The target is a MarR family winged helix-turn-helix transcriptional regulator from an Omnitrophica bacterium.

Target sequence: MRNAEVNMATIDAITKEISIMVPKIARHAHAGTFSKINITPAQILMLIFIKNHGQCKLKTLAKERKISPPTATGLIDRLVKGSYVKRGSDPEDRRVVMVSLTKKGENVVGRHLGAIQDLWKGVLIKLSQKEQEQYLHILRKIVAILSSEDMSYGGRRPT

Starting binder: MDEFDEEDEEEKELIKEYLNSPDGDKAWQAYFIGTNLQIALDIMKKENKKGDKKAEKEIKELMKIIDAFYNIFEEEINEYLKKKR

Backbone model:
């Protein structure tokens, strides 16, 4: 436990450094992307949600995004006006509004999300093969630790 | 049209200011986690064209996790915008 006290001071310092570095990486990955596509963060998140869930009901979209139906409608109206999203109706209930991505919407989301893959490729190619393998090794260890019961969520344990 | 009206431009400038400042660090961390998990989601979907039930359940669970991180990003922005009123 004596080593634990010294290790905690070192761990605190490392944690602080990581908290400073991660936002810098995130900004480099994504800040320029917003200006290139001239879309707000709220609009991009809407497009990503529709990409991931496929064609979905507007009511479900509002609920899952935790926004009011009028807010969701306003965002969707703007995305339809920009030709990123198209509206339809549920064949089984025409009062139900369905939304899906257009080809333009799919392309915008794909380019926006592709920035992360481009980031990692650009970084990894500048590292030595040894450094690449060390990075992957550490990530695998972190995933293993996070998957253990010692890191349970909100008092519940995955088993 | 991709362009927004005058109100959208004012809000867009406030959001840009926030995200370029240290106040945006939490938002950026949440967004970065979400987009990195998105890479895994896209791979899992591409590999599961056969429709395996276990893989579909894992895909849905990952989508919920991704959505939660994107929601944190949006919530941090909205809290900033509330303070500017």

All structures and outcomes here are computed by a model, with none measured in an experiment.

Q: Is the D5T/E74L mutant predicted to bind more strongly than the starting design?

A: Yes, more strongly. On the binder's third helix, position 74 trades a salt bridge with target R65 for broader nonpolar contact, adding target P41 and A42 to L45. Binder N71 now hydrogen-bonds to R65, while T5, in the opening loop, only grazes target R78. The edits share the credit, and this mutant becomes the current lead.

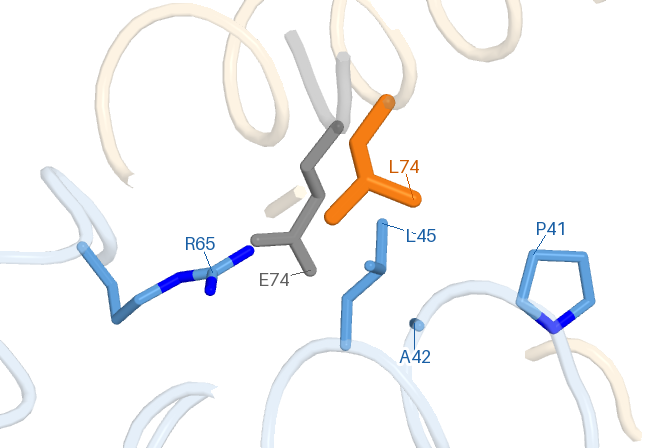
E74L beside target P41, A42, L45 and R65, with the old side chain gray, the new one orange and target residues blue. Only one of the repeated predictions is pictured each time, with dashes for its possible hydrogen bonds; the text counts only contacts that most of the models share.

Q: How does L19F/Y70W rate for predicted binding: helps, hurts or neutral?

A: It hurts. Neither larger side chain finds a new partner: position 19, on the first helix, still brushes target R27, and position 70, on the third, still rests on target L45. The binder shifts and its N71 loses the bond to target R65, so the added bulk may fit poorly.

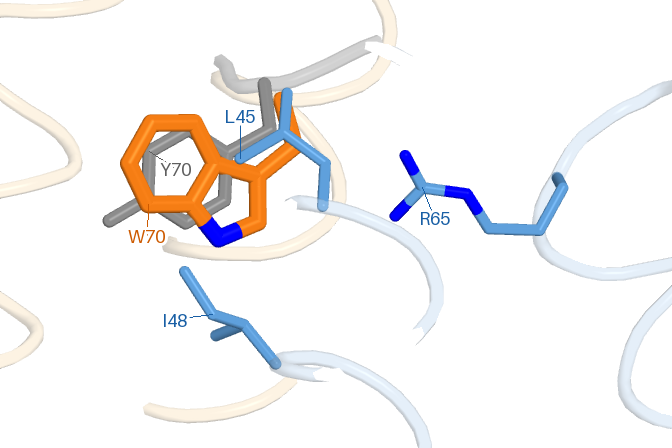
Y70W with target L45, I48 and R65.

Q: With D2T/L41F, is modelled binding tightened or loosened?

A: Seemingly neither. Loop position 2 swaps a hydrogen bond to target S68 for packing against target I67. On the second helix, F41 leans on target N52 just as leucine does. The current lead stays.

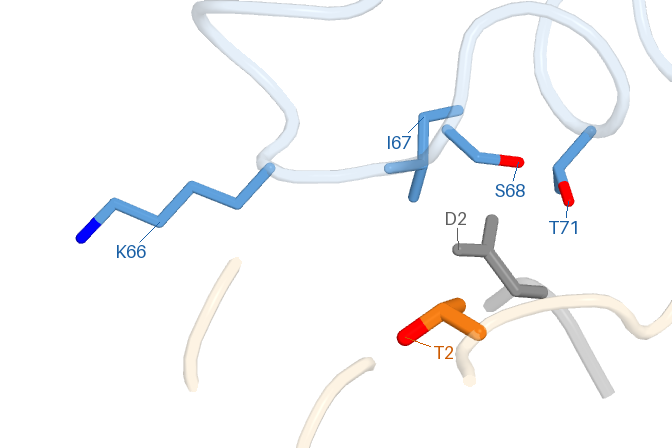
D2T with target K66, I67, S68 and T71.

Q: Is M63H/Y70M predicted to harm binding?

A: Yes, severely. On the third helix, H63 keeps target N52 but lets go of H53, while M70 reaches target I48 as well as L45. The binder shifts, and its L41 and K45 both lose target N52. That disruption may explain the drop, though neither edit can be singled out.

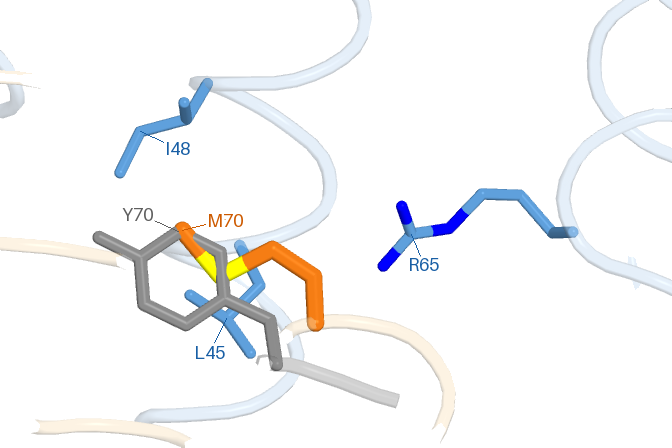
Y70M with target L45, I48 and R65.

Q: Good or bad for predicted binding: E6L/T35H?

A: Bad. On the first helix, L6 gives up the glutamate's contact with target T40. On the second, H35 still lies against target H30 and I116 but lacks the threonine's hydrogen bond to H30. The binder moves, perhaps because a ring is too large here.

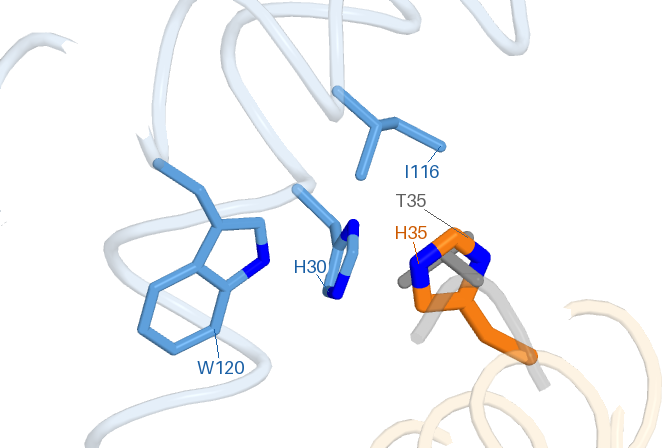
T35H with target H30, I116 and W120.

Q: Is the F4L/W28I mutant expected to be a stronger binder than the current lead?

A: Yes, stronger. In the loop, F4 only skims target A42, whereas L4 settles against target N38 and I39. On the second helix, I28 keeps the tryptophan's contacts with target A26, R27 and H30 but releases F34. Binder K12 gains a hydrogen bond to the backbone of that F34, and binder D8 a salt bridge with target R78. Smaller side chains may let the first helix sit better. This mutant is now the current lead, carrying D5T/E74L too.

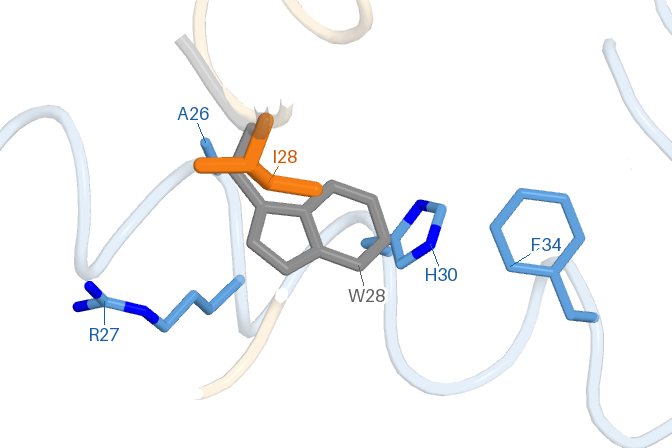
W28I with target A26, R27, H30 and F34.

Q: Is Q38N/N71D predicted to help, hurt or be neutral?

A: Neutral. The shorter amide at second-helix position 38 still hydrogen-bonds to target N52 and touches L113. On the third helix, D71 replaces hydrogen bonds to target R65 and the E64 backbone with salt bridges to R65 and K66, apparently an even trade.

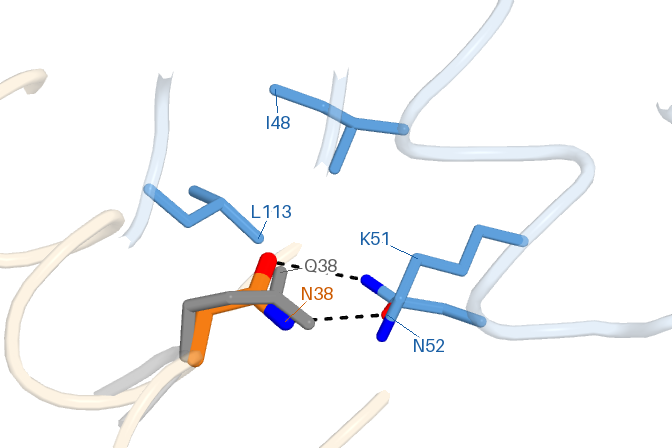
Q38N with target I48, K51, N52 and L113.

Q: Does I15Q/I28E tighten or loosen binding in the model?

A: It loosens it greatly, by the look of it. Q15, on the first helix, stays against target P41. E28 keeps the isoleucine's neighbours and even adds hydrogen bonds to target H30 and the R27 backbone. Both edits put polar groups where hydrocarbon was packing, and the cost of shedding their water plausibly outweighs the new bonds.

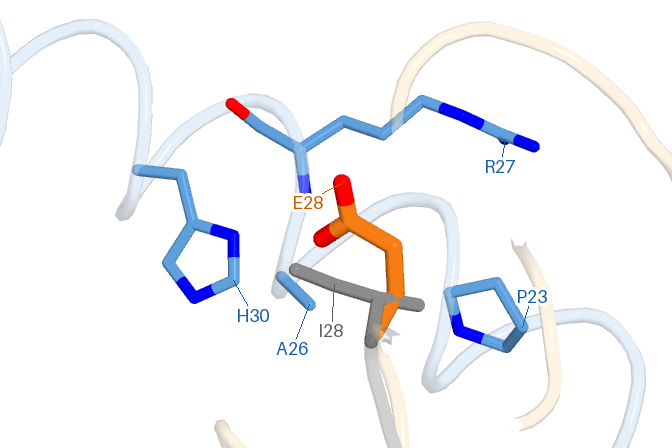
I28E with target P23, A26, R27 and H30.

Q: Is E11D/N71D likely to harm predicted binding?

A: No, it is likely neutral. Shortening first-helix E11 removes only a glancing contact with target T40. D71 again exchanges hydrogen bonds for a salt bridge with target R65, to no evident advantage.

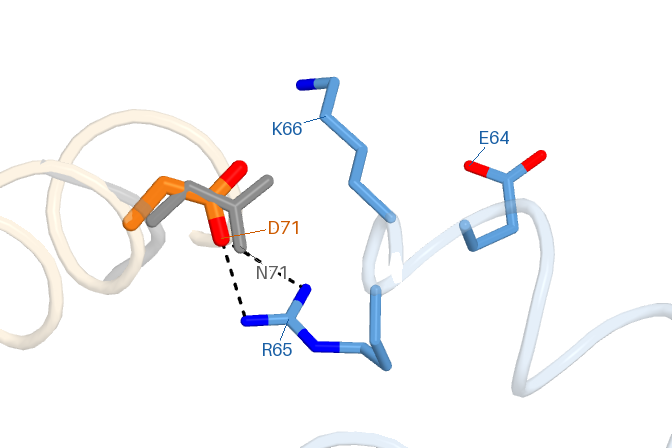
N71D with target E64, R65 and K66.

Q: Is L4T/Y70E good or bad for computed binding?

A: Neither. T4 leaves target N38 and I39 for R78. E70 loses the tyrosine's contact with target I48, but keeps L45 and forms a salt bridge with R65. That pairing may compensate, which would explain why this mutant fares better than those with tryptophan or methionine here.

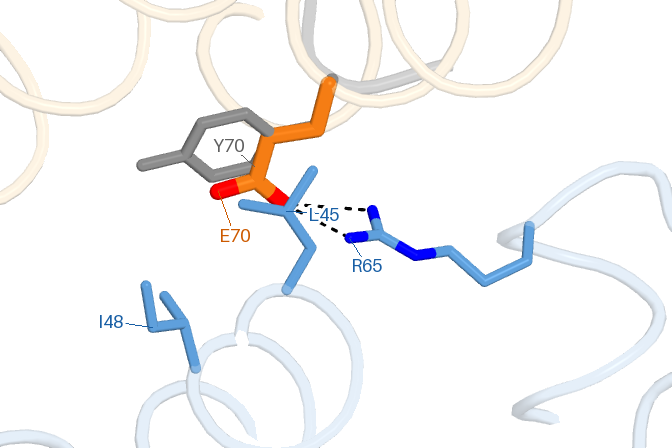
Y70E with target L45, I48 and R65.

Q: Is the E3D/I28L mutant predicted to bind more strongly than the current lead?

A: No, about equally. Loop residue 3 goes from grazing target N38 to bonding with target Y84 and K104, but binder D2 loses its own salt bridge to K104. L28 retains only target R27, so a nonpolar residue here seems able to manage with less contact.

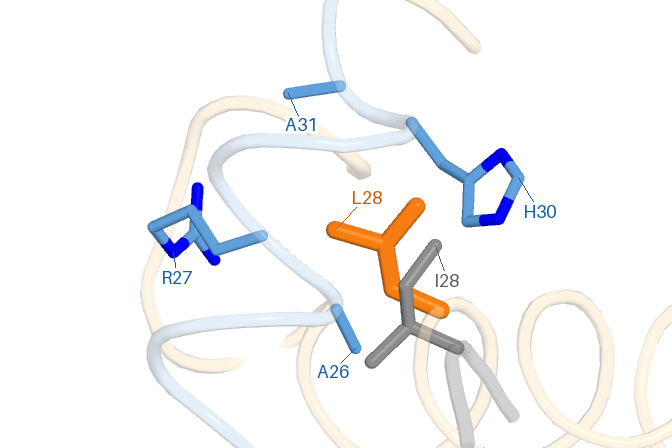
I28L with target A26, R27, H30 and A31.

Q: What is the predicted rating for N71D/L74A: helps, hurts or neutral?

A: Neutral. D71 pairs with target R65 and K66, while A74 loses target A42 and hardly reaches L45. Since the other N71D mutants are also level with the current lead, the leucine's packing looks dispensable.

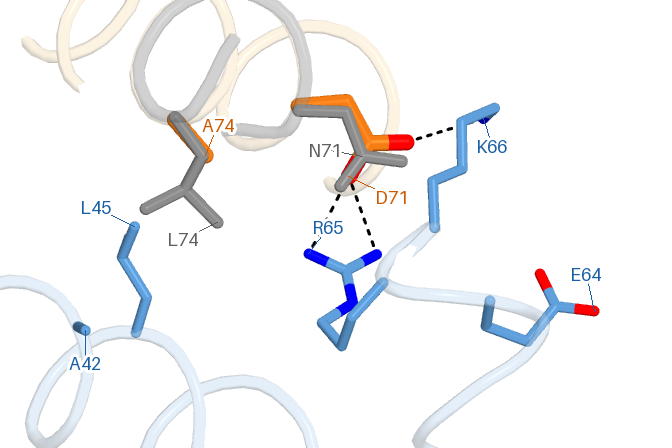
N71D and L74A with target A42, L45, E64, R65 and K66.

Q: With D42N/L74I, is predicted binding tightened or loosened?

A: Loosened, it appears. On the second helix, uncharged N42 loses the salt bridge to target K51 and finds no lasting replacement. I74 covers target A42 and L45 as leucine does. The missing charge pair is the likelier cause, though it is not tested alone.

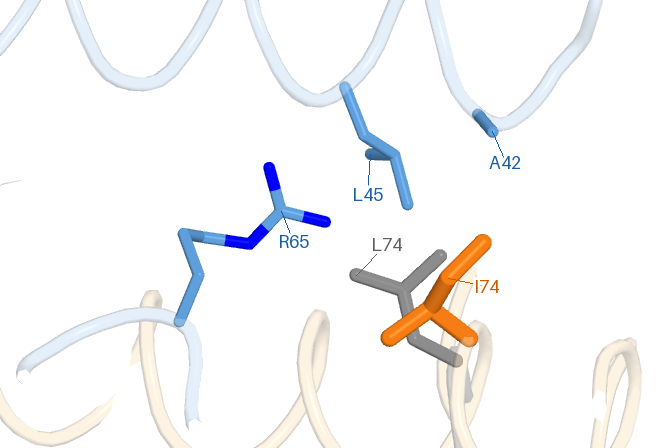
L74I with target A42, L45 and R65.

Q: Is L4F/F32A expected to harm binding?

A: No, it looks neutral. The restored F4 moves from target N38 and I39 to R78. On the second helix, A32 touches target H30 but gives up the ring's packing on I25, A26 and W120. The contacts do not explain why so large a loss is tolerated.

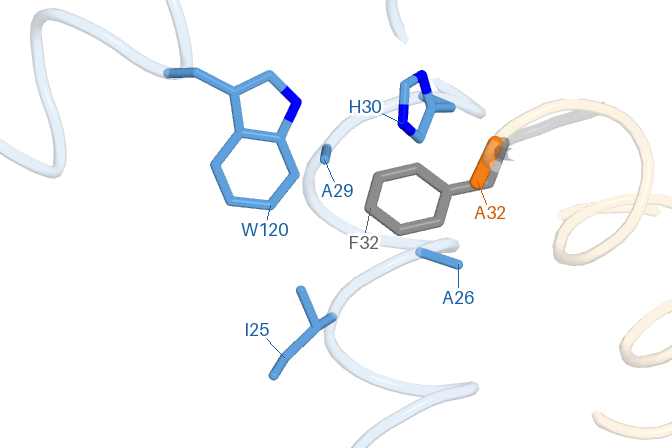
F32A with target I25, A26, A29, H30 and W120.

Q: Good or bad for modelled binding: D25E/L41D?

A: Bad. Both edits lie on the second helix. The longer E25 stays on target P23 but drops the salt bridge to R27, suggesting that reach matters as well as charge. D41 loses the leucine's contact with target N52. Either loss could be responsible.

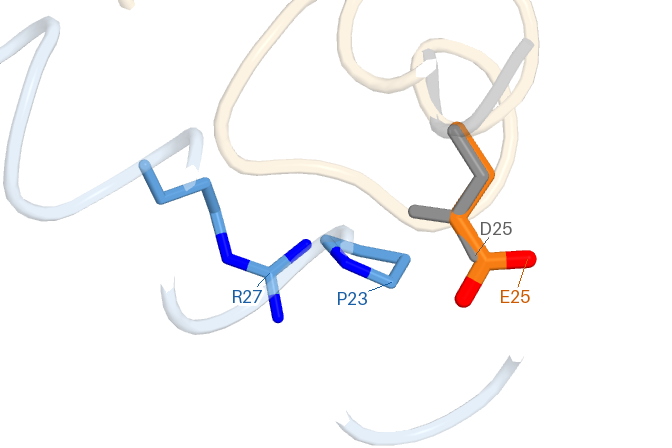
D25E with target P23 and R27.

Q: Is the L4I/L41F mutant a stronger predicted binder than the current lead?

A: No, it is equivalent. I4 keeps target N38 but not I39, and F41 again takes over the leucine's place on target N52. Both positions seem to accept a change of nonpolar shape.

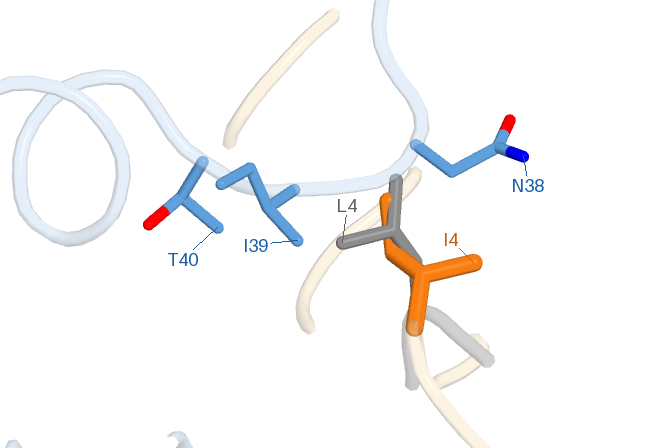
L4I with target N38, I39 and T40.

Q: Does Y31V/L74S help, hurt or stay neutral for predicted binding?

A: It stays neutral. On the second helix, V31 holds target H30 and F34 but loses L45 and the tyrosine's hydrogen bond to H112. S74 trades packing on target A42 and L45 for a hydrogen bond to R65, which may offset some of the loss.

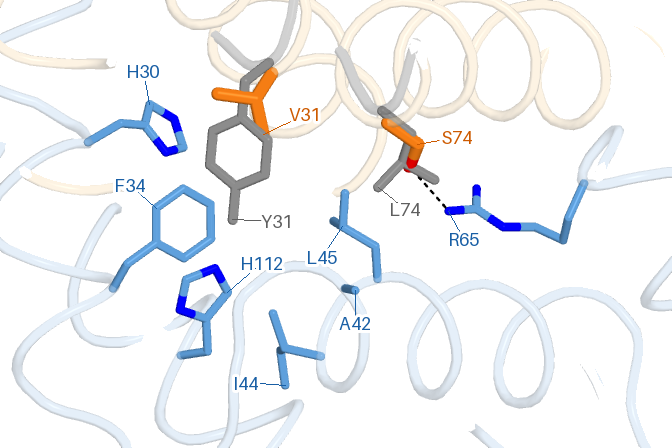
Y31V and L74S with target H30, F34, A42, I44, L45, R65 and H112.

Q: With I28K/D42L, is computed binding tightened or loosened?

A: Sharply loosened, by the look of it. K28 brings a positive charge close to target R27 and keeps only H30 as a packing partner. L42 merely brushes target K51 and L113, with no salt bridge. Repulsion at one site and lost attraction at the other probably add up.

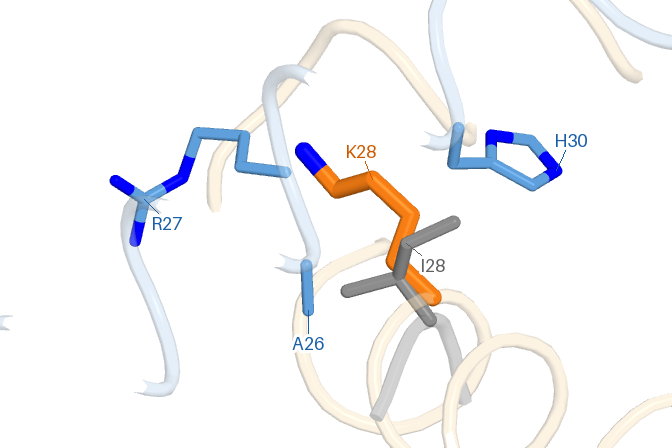
I28K with target A26, R27 and H30.

The best design overall is the current lead, F4L/D5T/W28I/E74L, which has a confidently modelled interface and is predicted to bind better than the start.

Final binder: MDELTEEDEEEKELIKEYLNSPDGDKAIQAYFIGTNLQIALDIMKKENKKGDKKAEKEIKELMKIIDAFYNIFLEEINEYLKKKR

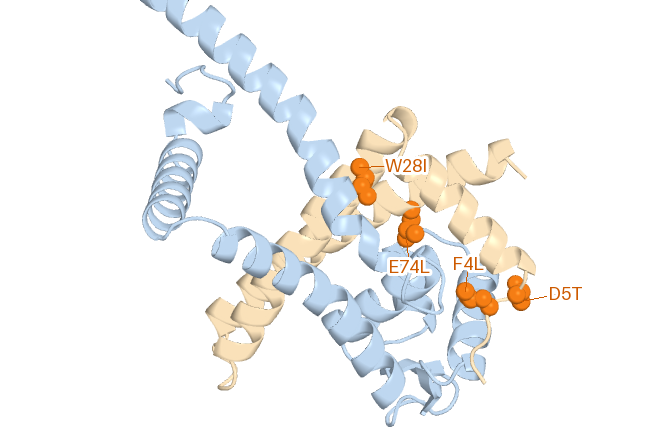
The final complex, with the target pale blue, the binder pale orange and side chains that differ from the start as orange spheres.

Because the edits come in pairs, the lessons for individual positions are inferences. The binder's second helix carries much of the interface. There the predictions favor a medium-sized nonpolar residue at 28, by target A26, R27 and H30, and aspartates at 25 and 42 to pair with target R27 and K51. They also favor keeping threonine at 35, near target I116, and leucine or phenylalanine at 41, against target N52.

On the first helix, the predictions favor keeping I15 on target P41. On the third, they favor M63 by target N52 and H53, tyrosine or glutamate at 70 by target L45, and asparagine or aspartate at 71 facing target R65. Binder positions 4 and 74 accept varied side chains, and 31 and 32 tolerate smaller ones.

The choices to avoid are those found in mutants with weaker predicted binding: either charge at 28, loss of the acid at 42, a longer acid at 25, aspartate at 41, glutamine at 15, histidine at 35 or 63, and tryptophan or methionine at 70.